Mutations in an antibody Fv designed against Dictyostelium discoideum nuclear transport factor 2

Target sequence: MQSVDPQVVGVGKQFVEHYYGIFDSNRAGLTQIYQQQTTLTWEGKFLSGADAIVKHIVELPFQQTNRKINSIDCQQTYQPGIMITVTGTLIIDGEAKNQLKFVQVFNLASNNGSFLLINDFFRLVLD

Starting Fv sequence: VH: EVQLVQSGAEVKKPGESLKISCKASGYRFTNYWINWVRQMPGKGLEWMGRIYPGDSDTNYAGKFKDQVTISADKSISTAYLQWSSLKASDTAMYYCARHSYDSSGYFDYWGQGTLVTVSS VL: DIQMTQSPSSLSASVGDRVTITCRASQDIRNYLNWYQQKPGKAPKLLIYDASYLETGVPSRFSGSGSGTDFTFTISSLQPEDIATYYCQQYKNLPYTFGQGTKVEIK

Predicted structure:
């Protein structure tokens, strides 16, 4: 049976856990992850560069987030790098009744033995 | 390093209450489900239920629903398993276990277990 | 609830032997199956997840295969430290359920 390289999956899952750990504890800390060359599409709004992206995320109208992750899918890309698709449920301000399904896609580029976030897509999944 | 440290062994009589604990360290406690697993003497493993400490969401196996209460205190990274009135049939080893980060249902870290003995 | 039936319930084998344990689900669980090792007096330890993937640090002599309802766990060359009870566990549906266990001993 064919499968993705376990090392690719491990790196991708580790990135997702790290990213959401920062997002859900202190969103301003995402300056550690977003680069000058990174682009984010957030609910259809296109943002370019770390400063614009982090400003947008910090200014979102909620104080605290948690999320229940459903799936994390990873594949190696020709860039080379890792494409990551995440699905889950976002819980805003500790209110279990206000759960929002989401999908997020990260594209990581390989750079001298490490990975840089290049592309990011975030969408709420509406019923 | 991820650790789950459970409270010590308990010897109880039928009808008594009990609350046992599972203290987590080395990871973000609110980001992972915590599961409780029972092992009766000489028997196999039984999943009892789980809690997501981030919002206190719980799920119980049917046979344990209304028999135990699963809770968590995120300020001290601790999950609990609680009985209001113990029965002799509650004599068992009880494990807490960390759920995978995603919805895959594997348990990668386990507590050392808490032996509960209930005898008249 | 999905019932998991392991076979055999116990076995005895020599060091170096190939050991095979089977697990049958009462309904299709795709590949949503994990394998655990429990040594006497210890908590269970995850060996294999999603039917066939080795957990980090698990020796390559352990393997798993199968999908649907029939699953196989194999130790290619039994070692003395492999004395344990082995459990399968499904996660297709809540409640999660374990097989009854297979006790492996050295003769």
């Amino acid at each position: 049976m064919q499968s993705v390289d376990p090392q690719v999956v491990g790196v991708g899952k580790q990135f997702v856990e790290h990213y959401y750990g920062i997002f859900d504890s202190n969103r301003a800390g995402l300056t550690q992850i977003y680069q000058q060359q990174t682009t984010l599409t957030w609910e259809g709004k296109f943002l370019s560069g770390a400063d614009a992206i982090v400003k947008h995320i910090v200014e979102l109208p909620f104080q605290q987030t948690n999320r229940k992750i459903n799936s994390i899918d990873c594949q190696q890309t020709y860039q080379p790098g890792i494409m990551i698709t995440v699905t889950g449920t976002l819980i805003i301000d500790g209110e279990a009744k206000n759960q929002l399904k989401f999908v997020q896609v990260f594209n990581l580029a390989s750079n001298n033995g490490s990975f840089l976030l290049i592309n990011d897509f975030f969408r709420l999944v509406l019923d | 390093e991820v650790q789950l440290v459970q409270s010590g062994a308990e010897v109880k009589k039928p009808g008594e209450s009990l609350k046992i604990s599972c203290k987590a360290s080395g990871y973000r406690f609110t980001n992972y489900w915590i599961n409780w697993v029972r092992q009766m003497p000489g028997k196999g493993l039984e999943w009892m239920g789980r809690i997501y400490p981030g919002d206190s969401d719980t799920n119980y196996a049917g046979k344990f629903k209304d028999q135990v209460t699963i809770s968590a205190d995120k300020s001290i990274s601790t999950a609990y398993l609680q009985w209001s009135s113990l029965k002799a049939s509650d004599t068992a080893m009880y494990y807490c276990a960390r759920h995978s980060y995603d919805s895959s249902g594997y348990f990668d870290y386990w507590g050392q277990g808490t032996l509960v003995t209930v005898s008249s | 609830d999905i019932q998991m039936t392991q076979s055999p319930s116990s076995l005895s084998a020599s060091v170096g032997d190939r050991v095979t344990i089977t697990c049958r689900a009462s309904q299709d669980i795709r590949n949503y199956l994990n394998w655990y090792q429990q040594k006497p007096g210890k908590a269970p330890k995850l060996l294999i997840y999603d039917a066939s993937y080795l957990e980090t640090g698990v020796p390559s002599r352990f393997s798993g295969s199968g999908s649907g309802t029939d699953f196989t766990f194999t130790i290619s060359s039994l070692q003395p430290e492999d004395i344990a009870t082995y459990y399968c566990q499904q996660y297709k549906n809540l409640p999660y359920t374990f097989g009854q266990g297979t006790k492996v001993e050295i003769k």

The site on nuclear transport factor 2 spanned a helix bearing Lys13 and Glu17 and a neighbouring strand region that included Arg67 to Ile72. In the starting design, heavy-chain Trp33, Tyr52, Asp55 and Asp57 surrounded target Lys68, while CDR-H3 reached both helix and strand. Residues are numbered sequentially along each chain. All structures and binding effects described here were predicted, and none was measured.

The first mutant, heavy-chain Ser100→Tyr/Tyr101→Asp/Ser104→Thr, was predicted to bind more tightly than the starting design and was carried forward. Within CDR-H3, Tyr100 replaced an unengaged serine and took over the packing of Tyr101 against target Glu17, Ile69 and Ile72. Heavy-chain Asp101 displaced its neighbour Asp102 as the salt-bridge partner of target Lys13, which the new threonine only grazed. An aromatic ring beside a carboxylate plausibly suited this partly hydrophobic, partly charged surface.

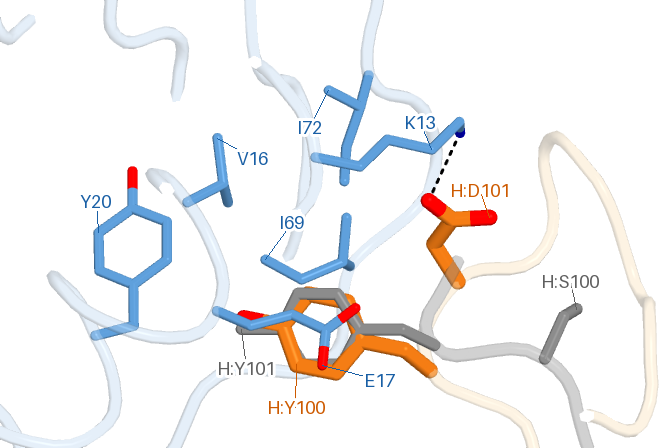
Heavy-chain Tyr101→Asp and Ser100→Tyr, with old side chains in gray, new ones in orange, and target residues including Lys13, Glu17, Ile69 and Ile72 in blue. Dashes in these pictures mark polar contacts in a single prediction; the text goes by what most predictions agree on, which may be fewer bonds.

With heavy-chain Asn31→Tyr/Arg98→Lys/Asp101→Leu, predicted affinity fell far below that of the best design so far. In a shifted pose, the CDR-H1 tyrosine spread over target Tyr20, Asp24 and the strand but lacked the asparagine's hydrogen bond to Asn66. The leucine kept hydrophobic contacts without pairing with target Lys13, and the new lysine made no lasting contact. Added packing apparently could not replace the polar interactions.

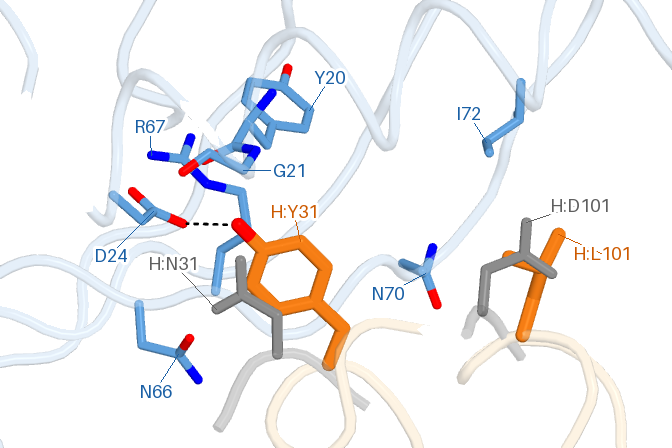
Heavy-chain Asn31→Tyr and Asp101→Leu with target Tyr20, Asp24, Asn66 and Ile72.

Heavy-chain Arg28→Ser/Asn31→Glu/Tyr52→Trp left predicted affinity about unchanged and was not retained. The serine gave up the arginine's contacts with target Asp24 and Ser25. The glutamate sat near the like-charged target Asp24 but hydrogen-bonded to Asn66 and the Arg67 backbone, while the CDR-H2 tryptophan traded hydrogen bonds to the strand for broader packing. Gains and losses may have cancelled.

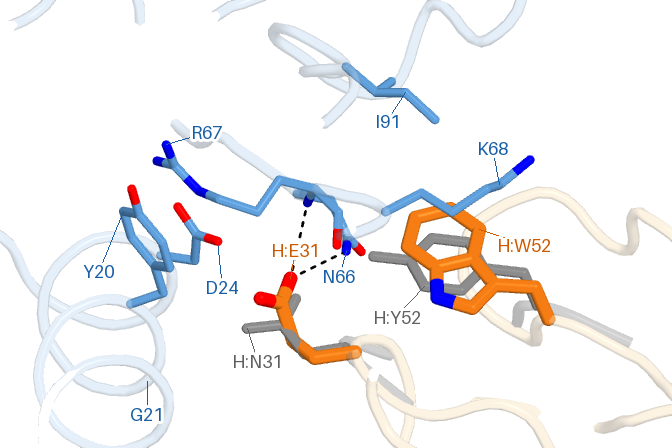
Heavy-chain Tyr52→Trp and Asn31→Glu with target Asp24, Asn66, Arg67, Lys68 and Ile91.

Heavy-chain Thr104→Ser/Asp108→Gln/Tyr109→His was predicted to be tolerated, without benefit, and was set aside. The serine turned a glancing contact with target Lys13 into a hydrogen bond, but heavy-chain Asp102 lost its backbone bond to target Ile69. The other two positions stayed off the interface.

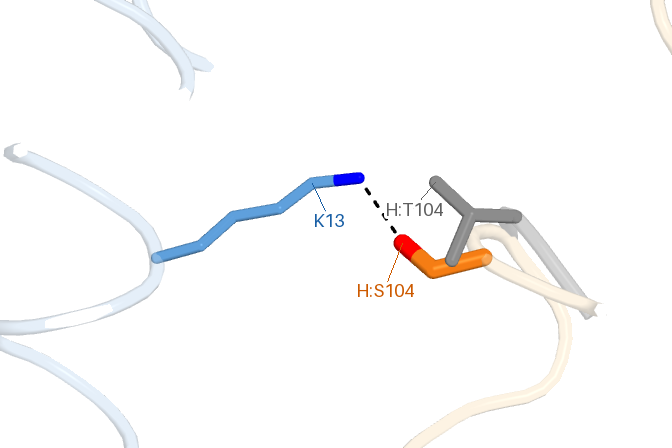
Heavy-chain Thr104→Ser with target Lys13.

The mutant combining heavy-chain Asn31→His/Thr104→Trp with light-chain Tyr53→Asn was predicted to bind far more weakly. The replaced asparagine had hydrogen-bonded to target Asp24 and Asn66, and the CDR-L2 tyrosine had covered target Val4, Pro6 and Val9. No reliable pose emerged, so the cause remained uncertain.

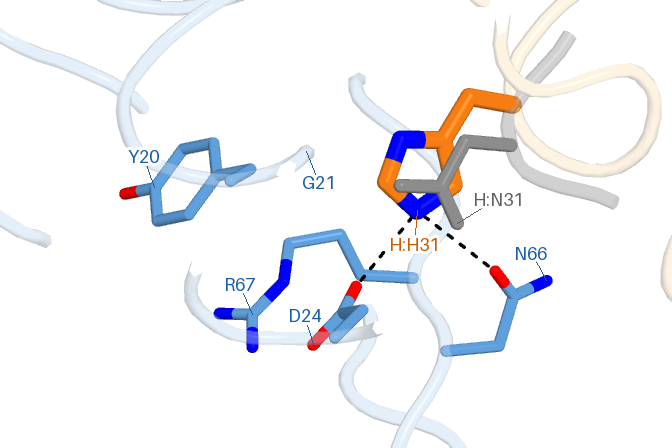
Heavy-chain Asn31→His with target Tyr20, Asp24 and Asn66.

Predicted affinity rose slightly with heavy-chain Asn31→Ser/Ser103→Asp/Thr104→Trp, which became the best design so far. Where the threonine had hardly reached the target, the tryptophan lay against Lys13, Val16, Ile69 and Ile72 and hydrogen-bonded to the Lys13 backbone. This burial may have outweighed the losses, since the new serine only brushed target Asp24 and Asn66, and the aspartate's backbone bonded to target Lys13 instead of Asn70.

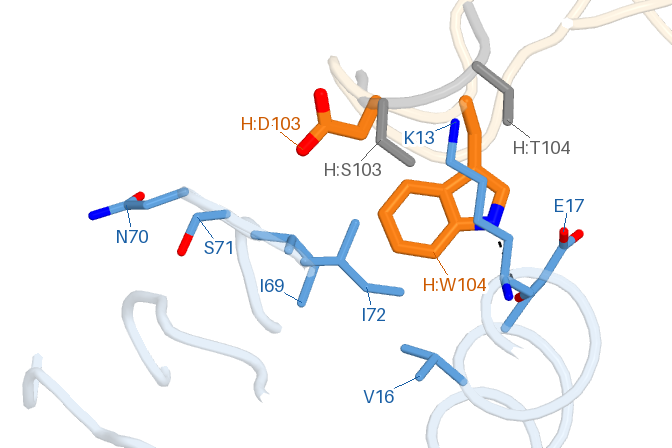
Heavy-chain Ser103→Asp and Thr104→Trp with target Lys13, Val16, Ile69 and Ile72, the previous binder superposed on the new pose.

Heavy-chain Tyr32→Lys/Asp101→Trp together with light-chain Asp50→Tyr/Ser52→Met/Tyr91→Asp was predicted to be severely damaging. The pose moved, with the lysine forming a salt bridge to target Glu17, the tryptophan lying between helix and strand, and the methionine touching the target's N-terminus. However, light-chain positions 50 and 91 lost their polar bonds to target Lys13, and heavy-chain position 101 its hydrogen bond to target Ile69. Stripping partners from Lys13 may have contributed, though no mutation was isolated.

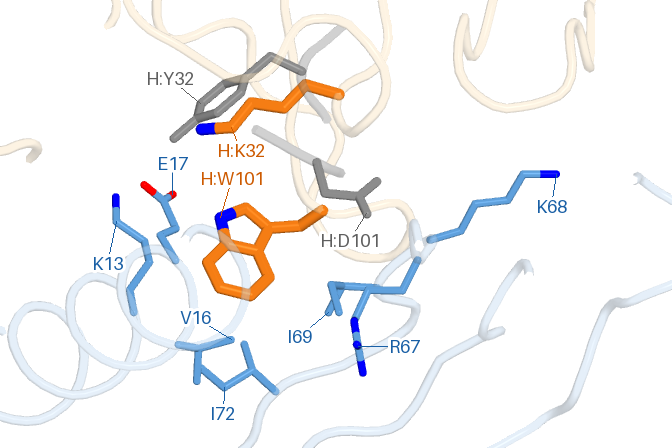
Heavy-chain Asp101→Trp and Tyr32→Lys with target Lys13, Glu17, Ile69 and Ile72.

For heavy-chain Tyr100→Trp/Asp103→Ser, predicted affinity was essentially the same, and the mutant was not kept. The larger ring extended from target Glu17 to Val16, Tyr20 and Ile69, while the serine kept the backbone bond to target Lys13 but left Ile72. Lost hydrogen bonds to target Asn66 and Arg67 perhaps offset the extra packing.

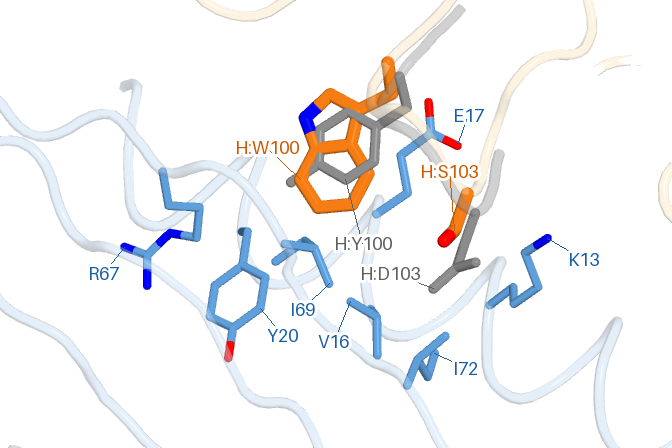
Heavy-chain Tyr100→Trp and Asp103→Ser with target Lys13, Val16, Glu17, Tyr20 and Ile69.

Heavy-chain Ser31→Asn/Asp103→Ser/Asp108→Glu with light-chain Asp50→Tyr/Glu55→Gln was predicted to be advantageous, and all five mutations were carried forward. The asparagine restored hydrogen bonds to target Asp24 and Asn66, and the serine bonded to the target backbone at Asn70 and Ile72. Heavy-chain position 108 no longer held a negative charge near target Glu17. Neither new light-chain residue engaged the target, so these changes seemingly outweighed the loss of the salt bridge from light-chain Asp50 to target Lys13.

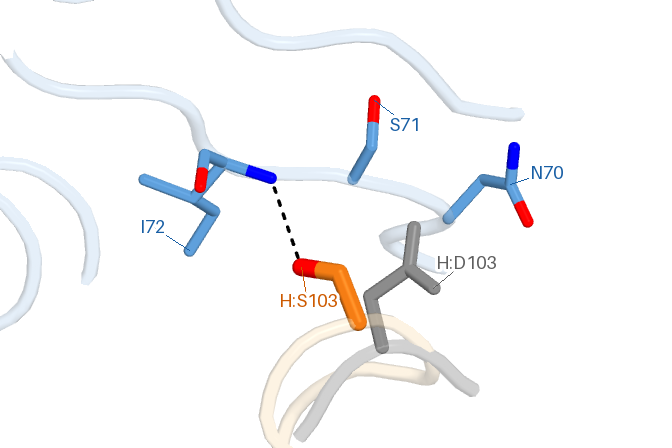
Heavy-chain Asp103→Ser with target Asn70, Ser71 and Ile72, the previous binder superposed on the new pose.

Predicted affinity was lower for heavy-chain Asp101→Glu/Glu108→Asp. The longer glutamate preserved the salt bridge to target Lys13 and added a bond to the Ile72 backbone. The aspartate, however, lay near target Glu17, which lost its salt bridge with heavy-chain Arg98. Either this charge arrangement or a poorer fit of the glutamate could have been responsible.

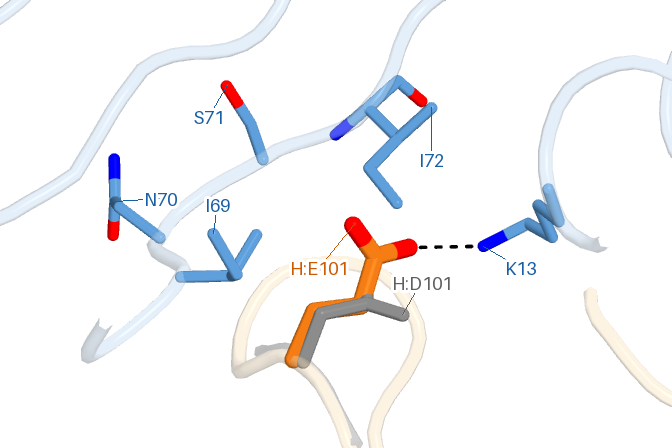
Heavy-chain Asp101→Glu with target Lys13, Ile69, Ser71 and Ile72.

Heavy-chain Arg28→Asn/Tyr100→Lys/Asp101→Val was predicted to bind much more weakly. It removed the arginine at target Asp24, the ring over target Ile69 and Ile72, and the carboxylate at target Lys13. Any of these losses could have mattered, but the complex was modelled too uncertainly to assign new contacts.

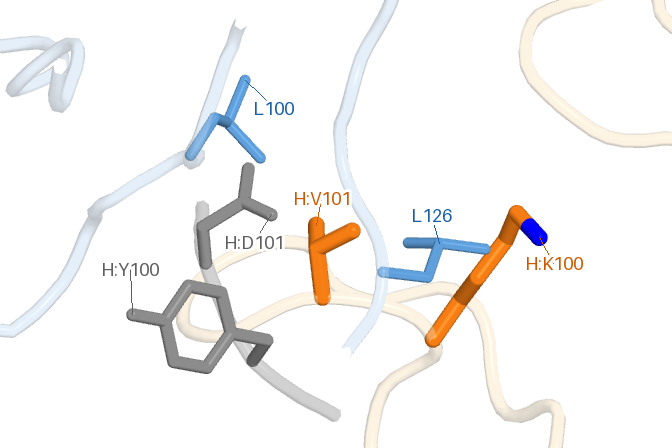
Heavy-chain Tyr100→Lys and Asp101→Val with target Leu100 and Leu126, the previous binder superposed on the new pose.

With heavy-chain Ser103→Thr/Gly105→Ala/Glu108→Asp, predicted affinity was slightly higher, making this the best design so far. The threonine reproduced the serine's contacts with target Asn70, Ser71 and Ile72, and the other two positions made no persistent contact, so the contacts did not explain the gain. Heavy-chain Arg98 again lost its salt bridge, suggesting that this pairing was dispensable.

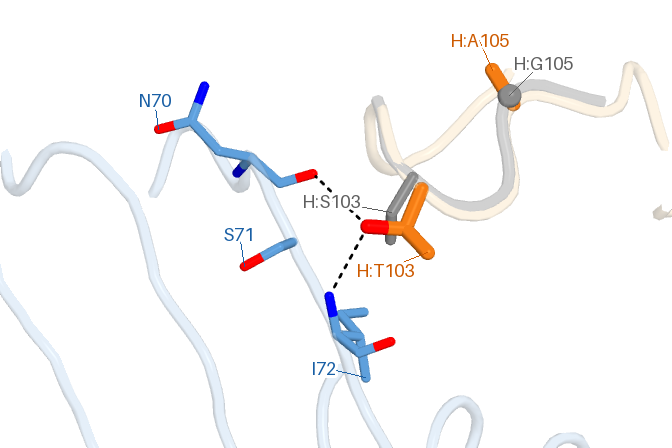
Heavy-chain Ser103→Thr and Gly105→Ala with target Asn70, Ser71 and Ile72.

The single mutation heavy-chain Asn31→Ile made predicted affinity fall sharply. The asparagine had hydrogen-bonded to target Asp24, Asn66 and the Arg67 backbone, whereas isoleucine merely rested against Asn66. Because serine and glutamate had been accommodated in other combinations, the likely problem was a branched, nonpolar side chain at a polar site, beyond the lost bonds alone.

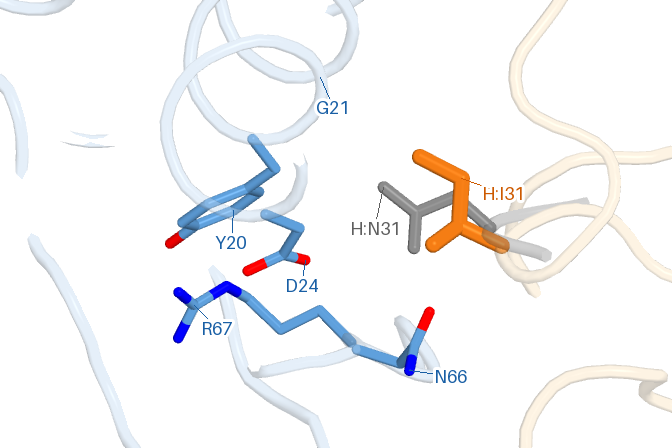
Heavy-chain Asn31→Ile with target Asp24, Asn66 and Arg67.

Heavy-chain Trp33→Asp/Asp102→Tyr was predicted to be highly damaging. The tryptophan had lain against target Lys68, and the original aspartate had paired backbone to backbone with target Asn70. Both mutations may have disturbed recognition of the strand, but no trustworthy pose was available to show it.

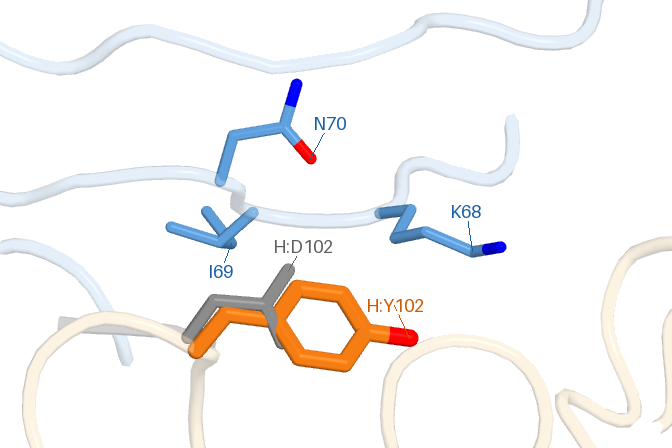
Heavy-chain Asp102→Tyr with target Lys68, Ile69 and Asn70.

The best design overall carried heavy-chain Ser100→Tyr/Tyr101→Asp/Ser103→Thr/Ser104→Trp/Gly105→Ala and light-chain Asp50→Tyr/Glu55→Gln. It was predicted to bind far more tightly than the starting design, through a confidently modelled interface.

Final Fv sequence: VH: EVQLVQSGAEVKKPGESLKISCKASGYRFTNYWINWVRQMPGKGLEWMGRIYPGDSDTNYAGKFKDQVTISADKSISTAYLQWSSLKASDTAMYYCARHYDDTWAYFDYWGQGTLVTVSS VL: DIQMTQSPSSLSASVGDRVTITCRASQDIRNYLNWYQQKPGKAPKLLIYYASYLQTGVPSRFSGSGSGTDFTFTISSLQPEDIATYYCQQYKNLPYTFGQGTKVEIK

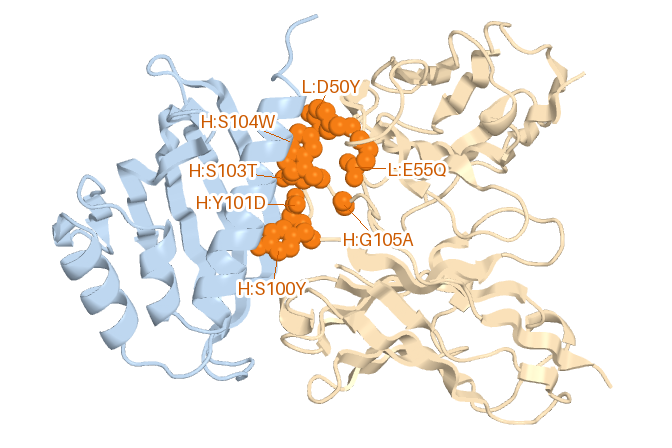
The final complex, with the target in pale blue, the binder in pale orange and side chains that differ from the start as orange spheres.

Overall, the predictions favored a CDR-H3 that bridged helix and strand, with an aromatic residue at heavy-chain 100 over target Glu17, Ile69 and Ile72, and heavy-chain Asp101 and Trp104 against target Lys13. Serine or threonine suited heavy-chain 103, where it bonded to the strand backbone. They also favored heavy-chain Asn31 between target Asp24 and Asn66, and the best design kept heavy-chain Trp33, Tyr52, Asp55 and Asp57 around target Lys68 and light-chain Tyr53 against target Pro6 and Val9. They argued against nonpolar or aromatic side chains at heavy-chain 31 and 101, even where these added packing, although only isoleucine at 31 was tested alone.